A lysine projects from a helix of the target, an LTXXQ motif family protein from Flavobacterium, and the starting nanobody meets it with a salt bridge, aromatic rings and a backbone hydrogen bond. Around it lie methionines and leucines, bordered by polar and charged residues.

Target sequence: MKKLIAVVTLVLAFSVSAQAQDKKSNFNDAAQKDVAALIEKVTIDQTLKQDMYTLMVSKHEMLAAAKSPADKQKVSDMIEHKILSGVSKEQRKVLTDNPALLKQLSH

Starting nanobody sequence: EVQLVESGGGLVQPGRSLTLSCAASGFTLSGSDVGWYRQAPGKQRELVAAIWGDKTYYADSVKGRFTISRDNAKNSIYLQMNSLRPEDTALYYCAAWREDGVRLYWGQGTQVTVSS

Folding the sequences together gives this model.
């Protein structure tokens, strides 16, 4: 089945325009790396891919803003909870069977 | 049926202020994690400000100038934007995490253009 033009445009916008040399470019690059690692192991639909990318960018921003190891851990715990509660049972099993991947996505 | 509707965008001169509003319908914002995101031409969407649990987060580029707030009685969130700069020019989106995890509701966005 052919992909929608809107889907292709969103993917290109996420992957191409984020390569600028500022601090925001670094968070976008890290989030792209996180999503790439995810899709190598877990089958996800386009909407979940976009939402996961948004969560990963937000994670990196919030971790950078956190002032203590305890606050960083709170962010990581919230991210892990959102991921595990928001995916299907089959997707969750893959993540729990791959703890290094789950740690990368939550930290 | 679920909607997030942004308003308050416009064309303003550098140094001025705007307040963006985001009204939710079809679900209740209280208790939801929420945020404002923006996307400038040729750039990827970035976090501007968020309320997660009892904490607020701001991108470094807007810290001290922008304030996120929530009014549960009006089922709305706001972004007060002070000391606007040309680099704040972007399409601004309201977002709310769904109760069941990673998925979001998104608004359609409101344009903010800062130009002299």
């Amino acid at each position: 089945m052919k992909k929608l033009i809107a889907v292709v445009t969103l993917v290109l916008a996420f992957s191409v325009s984020a390569q600028a040399q500022d601090k925001k470019s670094n968070f976008n690059d890290a989030a792209q790396k996180d999503v790439a690692a995810l899709i190598e192991k877990v089958t996800i639909d386009q909407t979940l891919k976009q939402d996961m990318y948004t969560l990963m960018v937000s994670k990196h921003e919030m971790l950078a803003a956190a002032k203590s190891p305890a606050d960083k851990q709170k962010v990581s715990d919230m991210i892990e909870h959102k991921i595990l509660s928001g995916v299907s049972k089959e997707q969750r099993k893959v993540l729990t069977d791959n703890p290094a991947l789950l740690k990368q996505l939550s930290h | 049926e679920v909607q997030l509707v942004e308003s308050g965008g416009g064309l303003v001169q550098p140094g001025r202020s705007l307040t963006l509003s985001c009204a939710a319908s079809g679900f209740t914002l209280s208790g939801s994690d929420v945020g404002w995101y923006r996307q400038a031409p040729g750039k990827q969407r970035e976090l501007v400000a968020a309320i997660w649990g009892d904490k607020t987060y701001y991108a470094d580029s807007v810290k001290g100038r922008f304030t996120i707030s929530r009014d549960n009685a009006k089922n709305s969130i706001y972004l007060q934007m002070n000391s606007l700069r040309p680099e704040d020019t972007a399409l601004y989106y309201c977002a709310a995490w769904r109760e069941d995890g990673v998925r979001l509701y998104w608004g359609q966005g409101t344009q903010v253009t800062v130009s002299s």

That lysine is target Lys82. Numbering runs sequentially along each chain and follows no antibody scheme. All structures and binding effects here come from computation rather than measurement. Each mutant carries one replacement in the binder and is compared with the baseline, the best design so far.

Binder Leu104, in CDR3, rests against target Asp51 and Thr54 and makes a backbone hydrogen bond to Asp51. Is the Leu104→His mutant a stronger binder than the baseline? No, it is predicted to be much weaker. Histidine still touches and hydrogen-bonds to Asp51 but loses Thr54, which suggests that a nonpolar side chain fits this spot better.

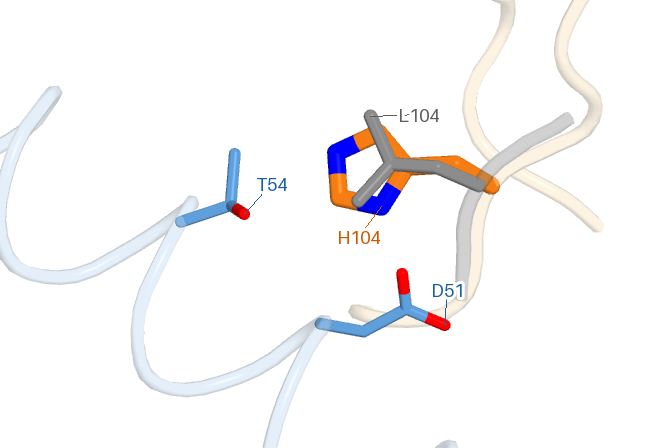
Leu104→His, with the old side chain in gray, the new one in orange, and target Asp51 and Thr54 in blue. Only one of the repeated predictions is pictured each time, with dashes for its possible hydrogen bonds; a bond that most other predictions lack is treated as absent in the text.

Binder Gly101, also in CDR3, only grazes target Lys82, Ser85 and Gly86. Is Gly101→Ile affinity-enhancing, affinity-reducing or neutral? Strongly affinity-reducing, by prediction. The mutant cannot be placed reliably on the target, so there are no new contacts to interpret. The loop may need glycine's small size or flexibility.

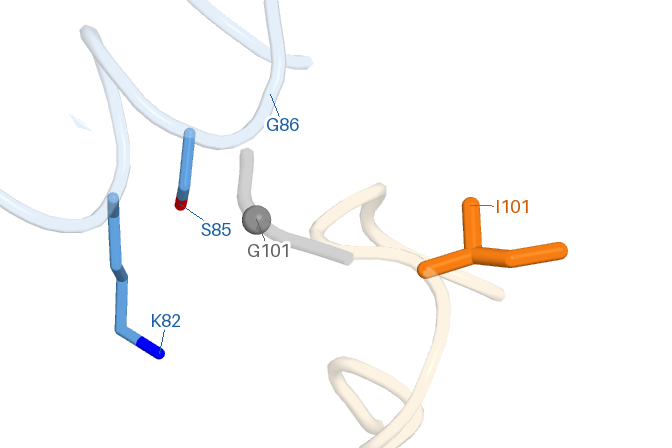
Gly101→Ile, laid onto the earlier design's pose, with target Lys82, Ser85 and Gly86.

Next along the binder, Val102 sits against target Met52, Leu55 and Gly86, and its backbone hydrogen-bonds to that of Lys82. Does Val102→Asp help or harm binding? It harms predicted binding badly. Aspartate merely brushes target Ser85 and Gly86, and other contacts go too, including the backbone bond from binder Asp100 to Gly86. A carboxylate is probably too costly to strip of water in this nonpolar patch.

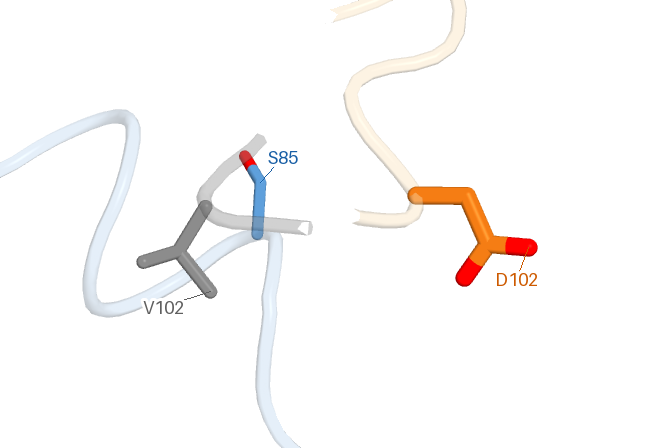
Val102→Asp beside target Ser85, with the old binder laid onto the new pose.

Binder Trp97, in CDR3, lies against target Leu55 and Lys82. Is binding better after Trp97→Tyr, or not? Better, the prediction says, and this mutant becomes the baseline. Tyrosine keeps both contacts, while binder Leu47 gains one with target Ser58. The smaller ring may let the surfaces settle together more comfortably.

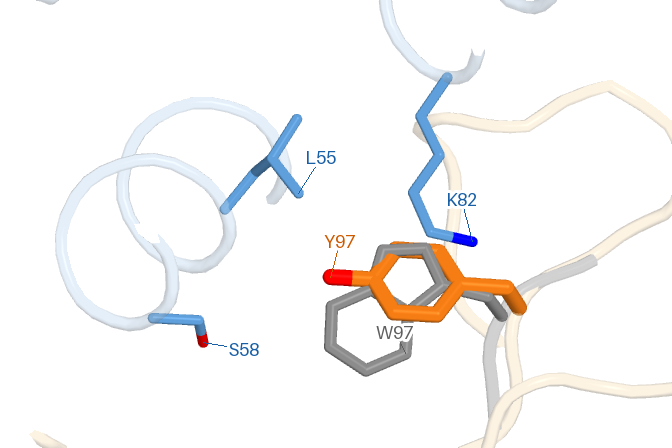
Trp97→Tyr with target Leu55, Ser58 and Lys82.

In this baseline, binder Val102 touches target Leu48, Met52 and Gly86 and retains its backbone bond with Lys82. What is the predicted binding consequence of Val102→Ala? None. The two designs come out about level, so valine stays. Alanine preserves the Met52 contact and the backbone bond, so a small nonpolar residue appears to be enough.

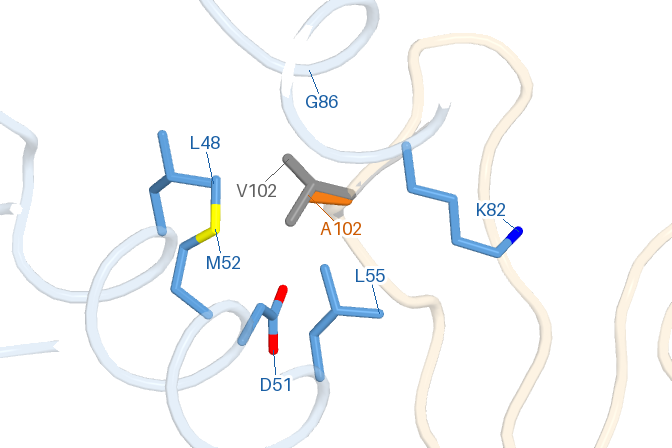
Val102→Ala among target Leu48, Asp51, Met52, Leu55, Lys82 and Gly86.

Binder Tyr97 leans on target Leu55 and Lys82. Does the Tyr97→Glu mutant gain or lose affinity? It loses a great deal of predicted affinity. Glutamate forms a salt bridge with Lys82 but gives up the ring's packing, and binder Leu104 parts from target Thr54. The ion pair probably does not repay the cost of placing a charge beside Leu55.

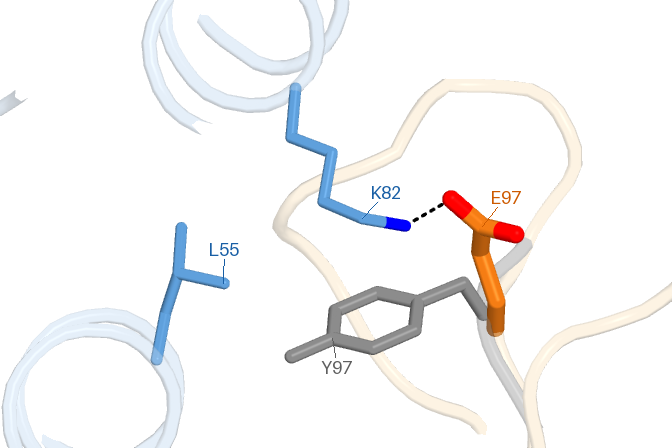
Tyr97→Glu with target Leu55 and Lys82.

In the binder's CDR2, Tyr57 contacts target Met62 and Val75. Is the Tyr57→Phe mutant a stronger binder than the baseline? No, the two are modelled as roughly equivalent, and tyrosine is kept. Phenylalanine holds on to Met62 but not Val75, implying that neither the hydroxyl nor that contact matters much here.

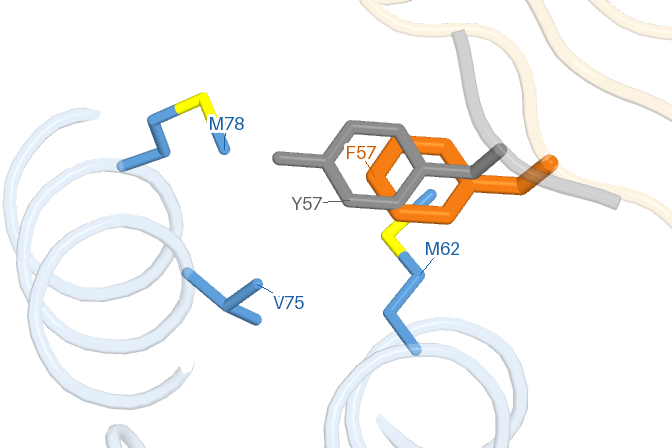
Tyr57→Phe near target Met62, Val75 and Met78.

Binder Lys55, in CDR2, forms a salt bridge with target Asp71. Should Lys55→Val be classed as affinity-enhancing, affinity-reducing or neutral? It is computed to be affinity-enhancing, and Val55 joins Tyr97 in the baseline. Valine nestles against target Asp71 and Lys74. Binder Asp54 now lies against Lys74 too, and binder Tyr57 reaches target Glu61 and Ala65, although some framework contacts lapse. Removing a positive charge near Lys74 may let CDR2 sit closer, outweighing the lost salt bridge.

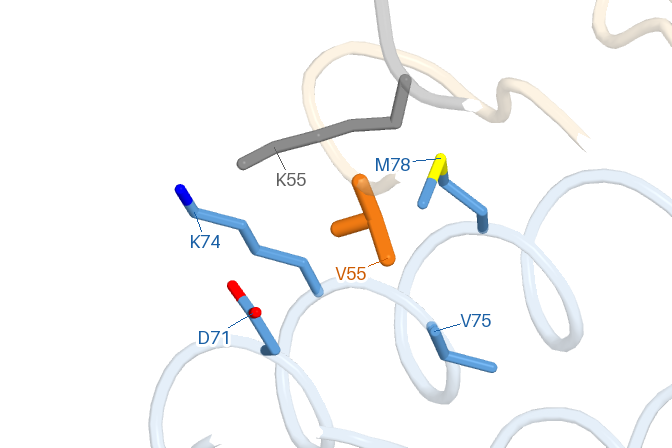
Lys55→Val with target Asp71, Lys74, Val75 and Met78.

Binder Trp52, in CDR2, spans target Met62, Met78, Ile79 and Lys82. Does Trp52→Phe help or harm? It does severe harm to modelled binding. Phenylalanine keeps the methionines and Lys82 but falls short of Ile79, and binder Asp54 and Val55 each lose some packing. Contacts gained elsewhere do not compensate, so this hydrophobic surface seems to need the larger ring.

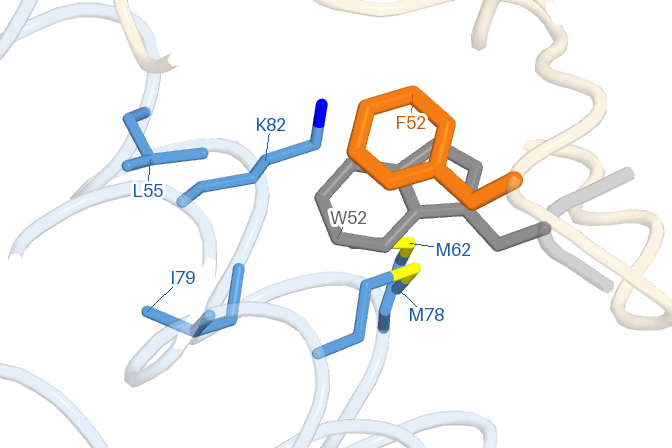
Trp52→Phe against target Leu55, Met62, Met78, Ile79 and Lys82.

Binder Asp33, in CDR1, touches target Lys82 and forms a salt bridge with it. Is binding better after Asp33→Pro? No, it is predicted to be worse. Proline contacts target Met78 instead, and binder Trp52 loses its hold on Lys82. New backbone hydrogen bonds from binder Arg98 and Gly101 to that lysine apparently cannot replace the charge pairing, though proline's rigidity may also contribute.

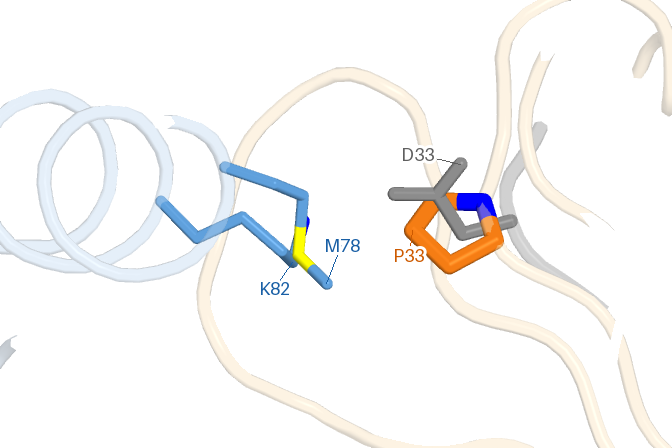
Asp33→Pro with target Met78 and Lys82.

Binder Gly101 makes a backbone hydrogen bond to target Ser85 in the current baseline. Which word describes the expected effect of Gly101→Val on binding? Decline. Valine finds no lasting contact with the target, and the Ser85 bond disappears. As with isoleucine, a branched side chain may disturb the shape of the loop.

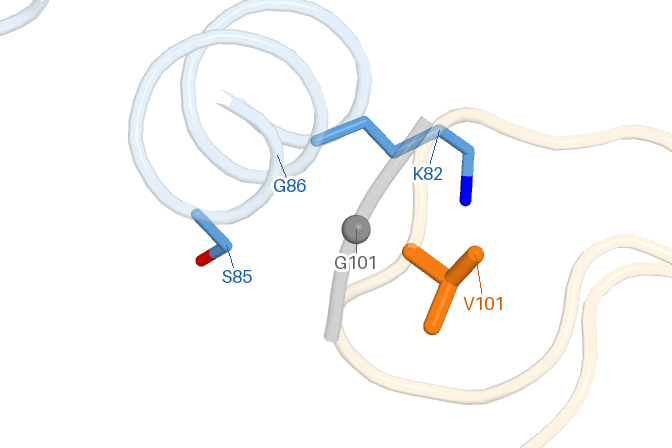
Gly101→Val near target Lys82, Ser85 and Gly86.

Gly101→Leu replaces the same binder glycine, bonded to target Ser85, with a residue that branches farther from the backbone. Does this mutant gain or lose affinity? It loses heavily in the prediction. Leucine only skims target Lys82, the Ser85 bond is gone, and binder Asp100 no longer rests on Ser85. Moving the branch point is no remedy, which points to a need for glycine's compactness or backbone freedom.

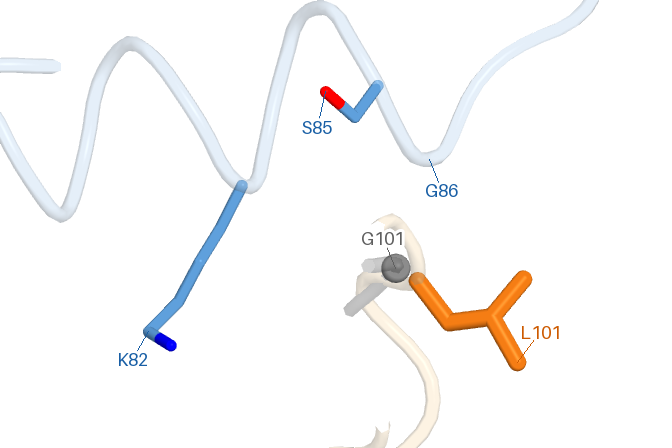
Gly101→Leu near target Lys82, Ser85 and Gly86.

Binder Asp100, in CDR3, hydrogen-bonds to target His81 and lies against Ser85. Does Asp100→Leu help binding or harm it? It harms computed binding. Leucine makes only glancing contact with target Lys82 and Ser85. Its side chain cannot form the hydrogen bond, and this polar edge seems to offer little hydrophobic surface in return.

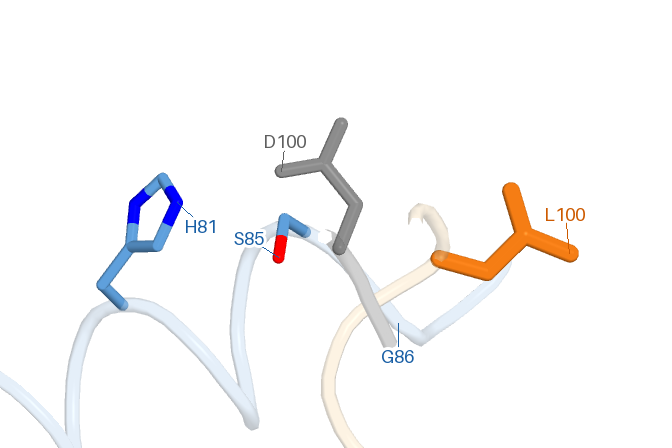
Asp100→Leu with target His81, Ser85 and Gly86.

The ring of binder Tyr97 covers target Leu55 and Lys82. Is binding better after Tyr97→Gln, or not? Not better: predicted binding is about unchanged, and tyrosine remains. Glutamine loses Leu55 but touches Lys82 and hydrogen-bonds to it. A ring therefore looks optional, and since glutamine and glutamate are similar in shape, charge becomes the likelier cause of glutamate's poor showing.

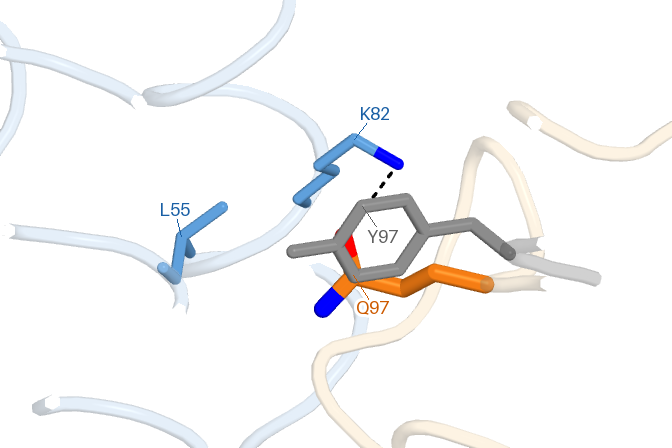
Tyr97→Gln with target Leu55 and Lys82.

Binder Trp52 lies across target Met62, Met78, Ile79 and Lys82. What does Trp52→Leu mean for predicted binding? Decline, and a steep one. Leucine reaches only the methionines, and binder Asp54 loses its salt bridge with target Lys74. Together with phenylalanine, this suggests that hydrophobicity is insufficient without tryptophan's breadth.

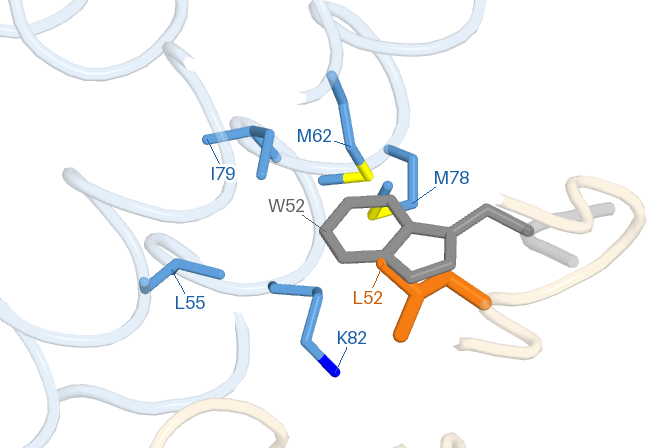
Trp52→Leu against target Leu55, Met62, Met78, Ile79 and Lys82.

Binder Gly53, in CDR2, is in faint contact with target Met78. Is the Gly53→Ile mutant a stronger binder than the baseline? No, it is expected to be weaker. Isoleucine engages Met78 no more firmly, while binder Val55 comes away from target Asp71 and Lys74. The added bulk may shift the loop without filling any useful space.

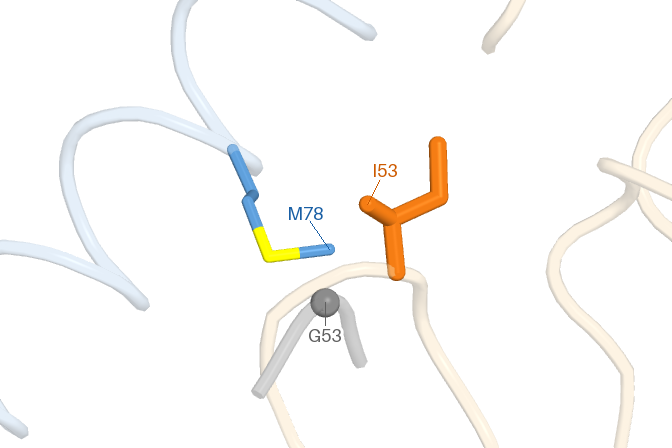
Gly53→Ile beside target Met78.

Binder Val55 sits against target Asp71 and Lys74. Is Val55→Arg affinity-enhancing, affinity-reducing or neutral? Affinity-reducing, as modelled. Arginine touches Lys74, bringing like charges together, and binder Asp54 loses its salt bridge to that lysine. Both lysine and arginine fare worse than valine here, consistent with repulsion from Lys74.

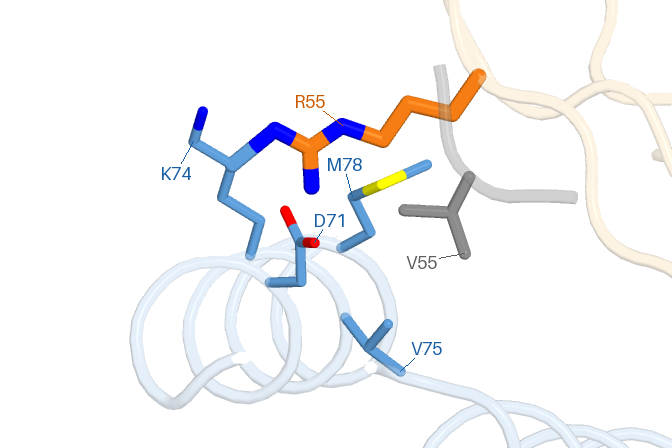
Val55→Arg with target Asp71, Lys74, Val75 and Met78.

Binder Tyr97 contacts target Leu55 and Lys82, and Tyr97→Trp restores the starting residue with Val55 now present. Does this mutant gain or lose affinity? It shows a large predicted loss. Tryptophan keeps both contacts and adds target Thr54, but binder Asp100 lets go of target His81 and Ser85, and binder Val55 leaves target Asp71. The bulkier ring probably makes room for itself at the expense of contacts elsewhere.

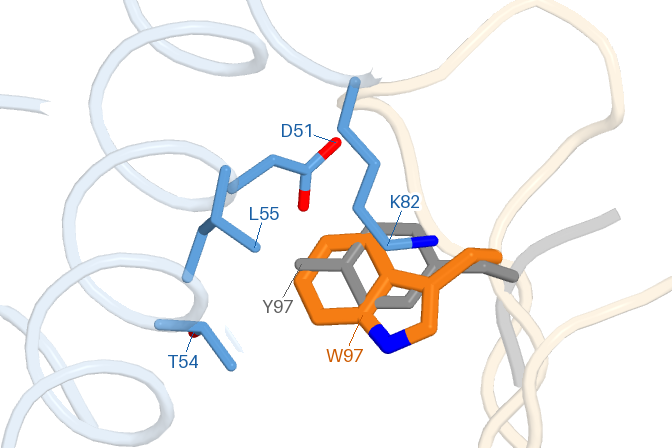
Tyr97→Trp with target Asp51, Thr54, Leu55 and Lys82.

The best design overall carries Trp97→Tyr and Lys55→Val. It is predicted to bind far better than the starting nanobody, and its interface is modelled with confidence.

Final sequence: EVQLVESGGGLVQPGRSLTLSCAASGFTLSGSDVGWYRQAPGKQRELVAAIWGDVTYYADSVKGRFTISRDNAKNSIYLQMNSLRPEDTALYYCAAYREDGVRLYWGQGTQVTVSS

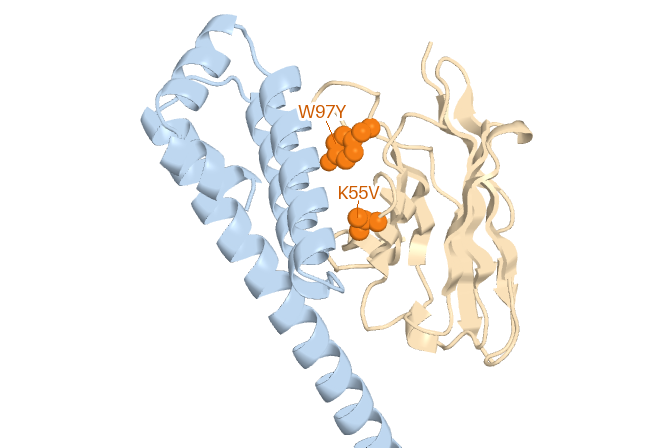
The whole final complex, with the target in pale blue, the binder in pale orange, and the side chains of binder Val55 and Tyr97 as orange spheres.

The predictions favor a binder that surrounds target Lys82 and covers the nonpolar surface beside it. Binder position 52 calls for tryptophan, which stretches across target Met62, Met78, Ile79 and Lys82 as neither phenylalanine nor leucine does. Binder Asp33 supplies the lysine's charge partner. Binder position 97 does best with an uncharged residue smaller than tryptophan, either tyrosine or glutamine, and position 102 with a small nonpolar one, either valine or alanine.

Around that core, the predictions favor valine at binder position 55, beside the salt bridge from binder Asp54 to target Lys74, and accept tyrosine or phenylalanine at 57. They prefer a hydrogen-bonding aspartate at binder position 100, leucine over histidine at 104, and glycine at 53 and 101. The things to avoid in the binder are negative charge at 97 or 102, positive charge at 55, and bulky side chains in place of those glycines. A salt bridge or an added contact appears worthwhile only when the surrounding loops keep their own hold on the target.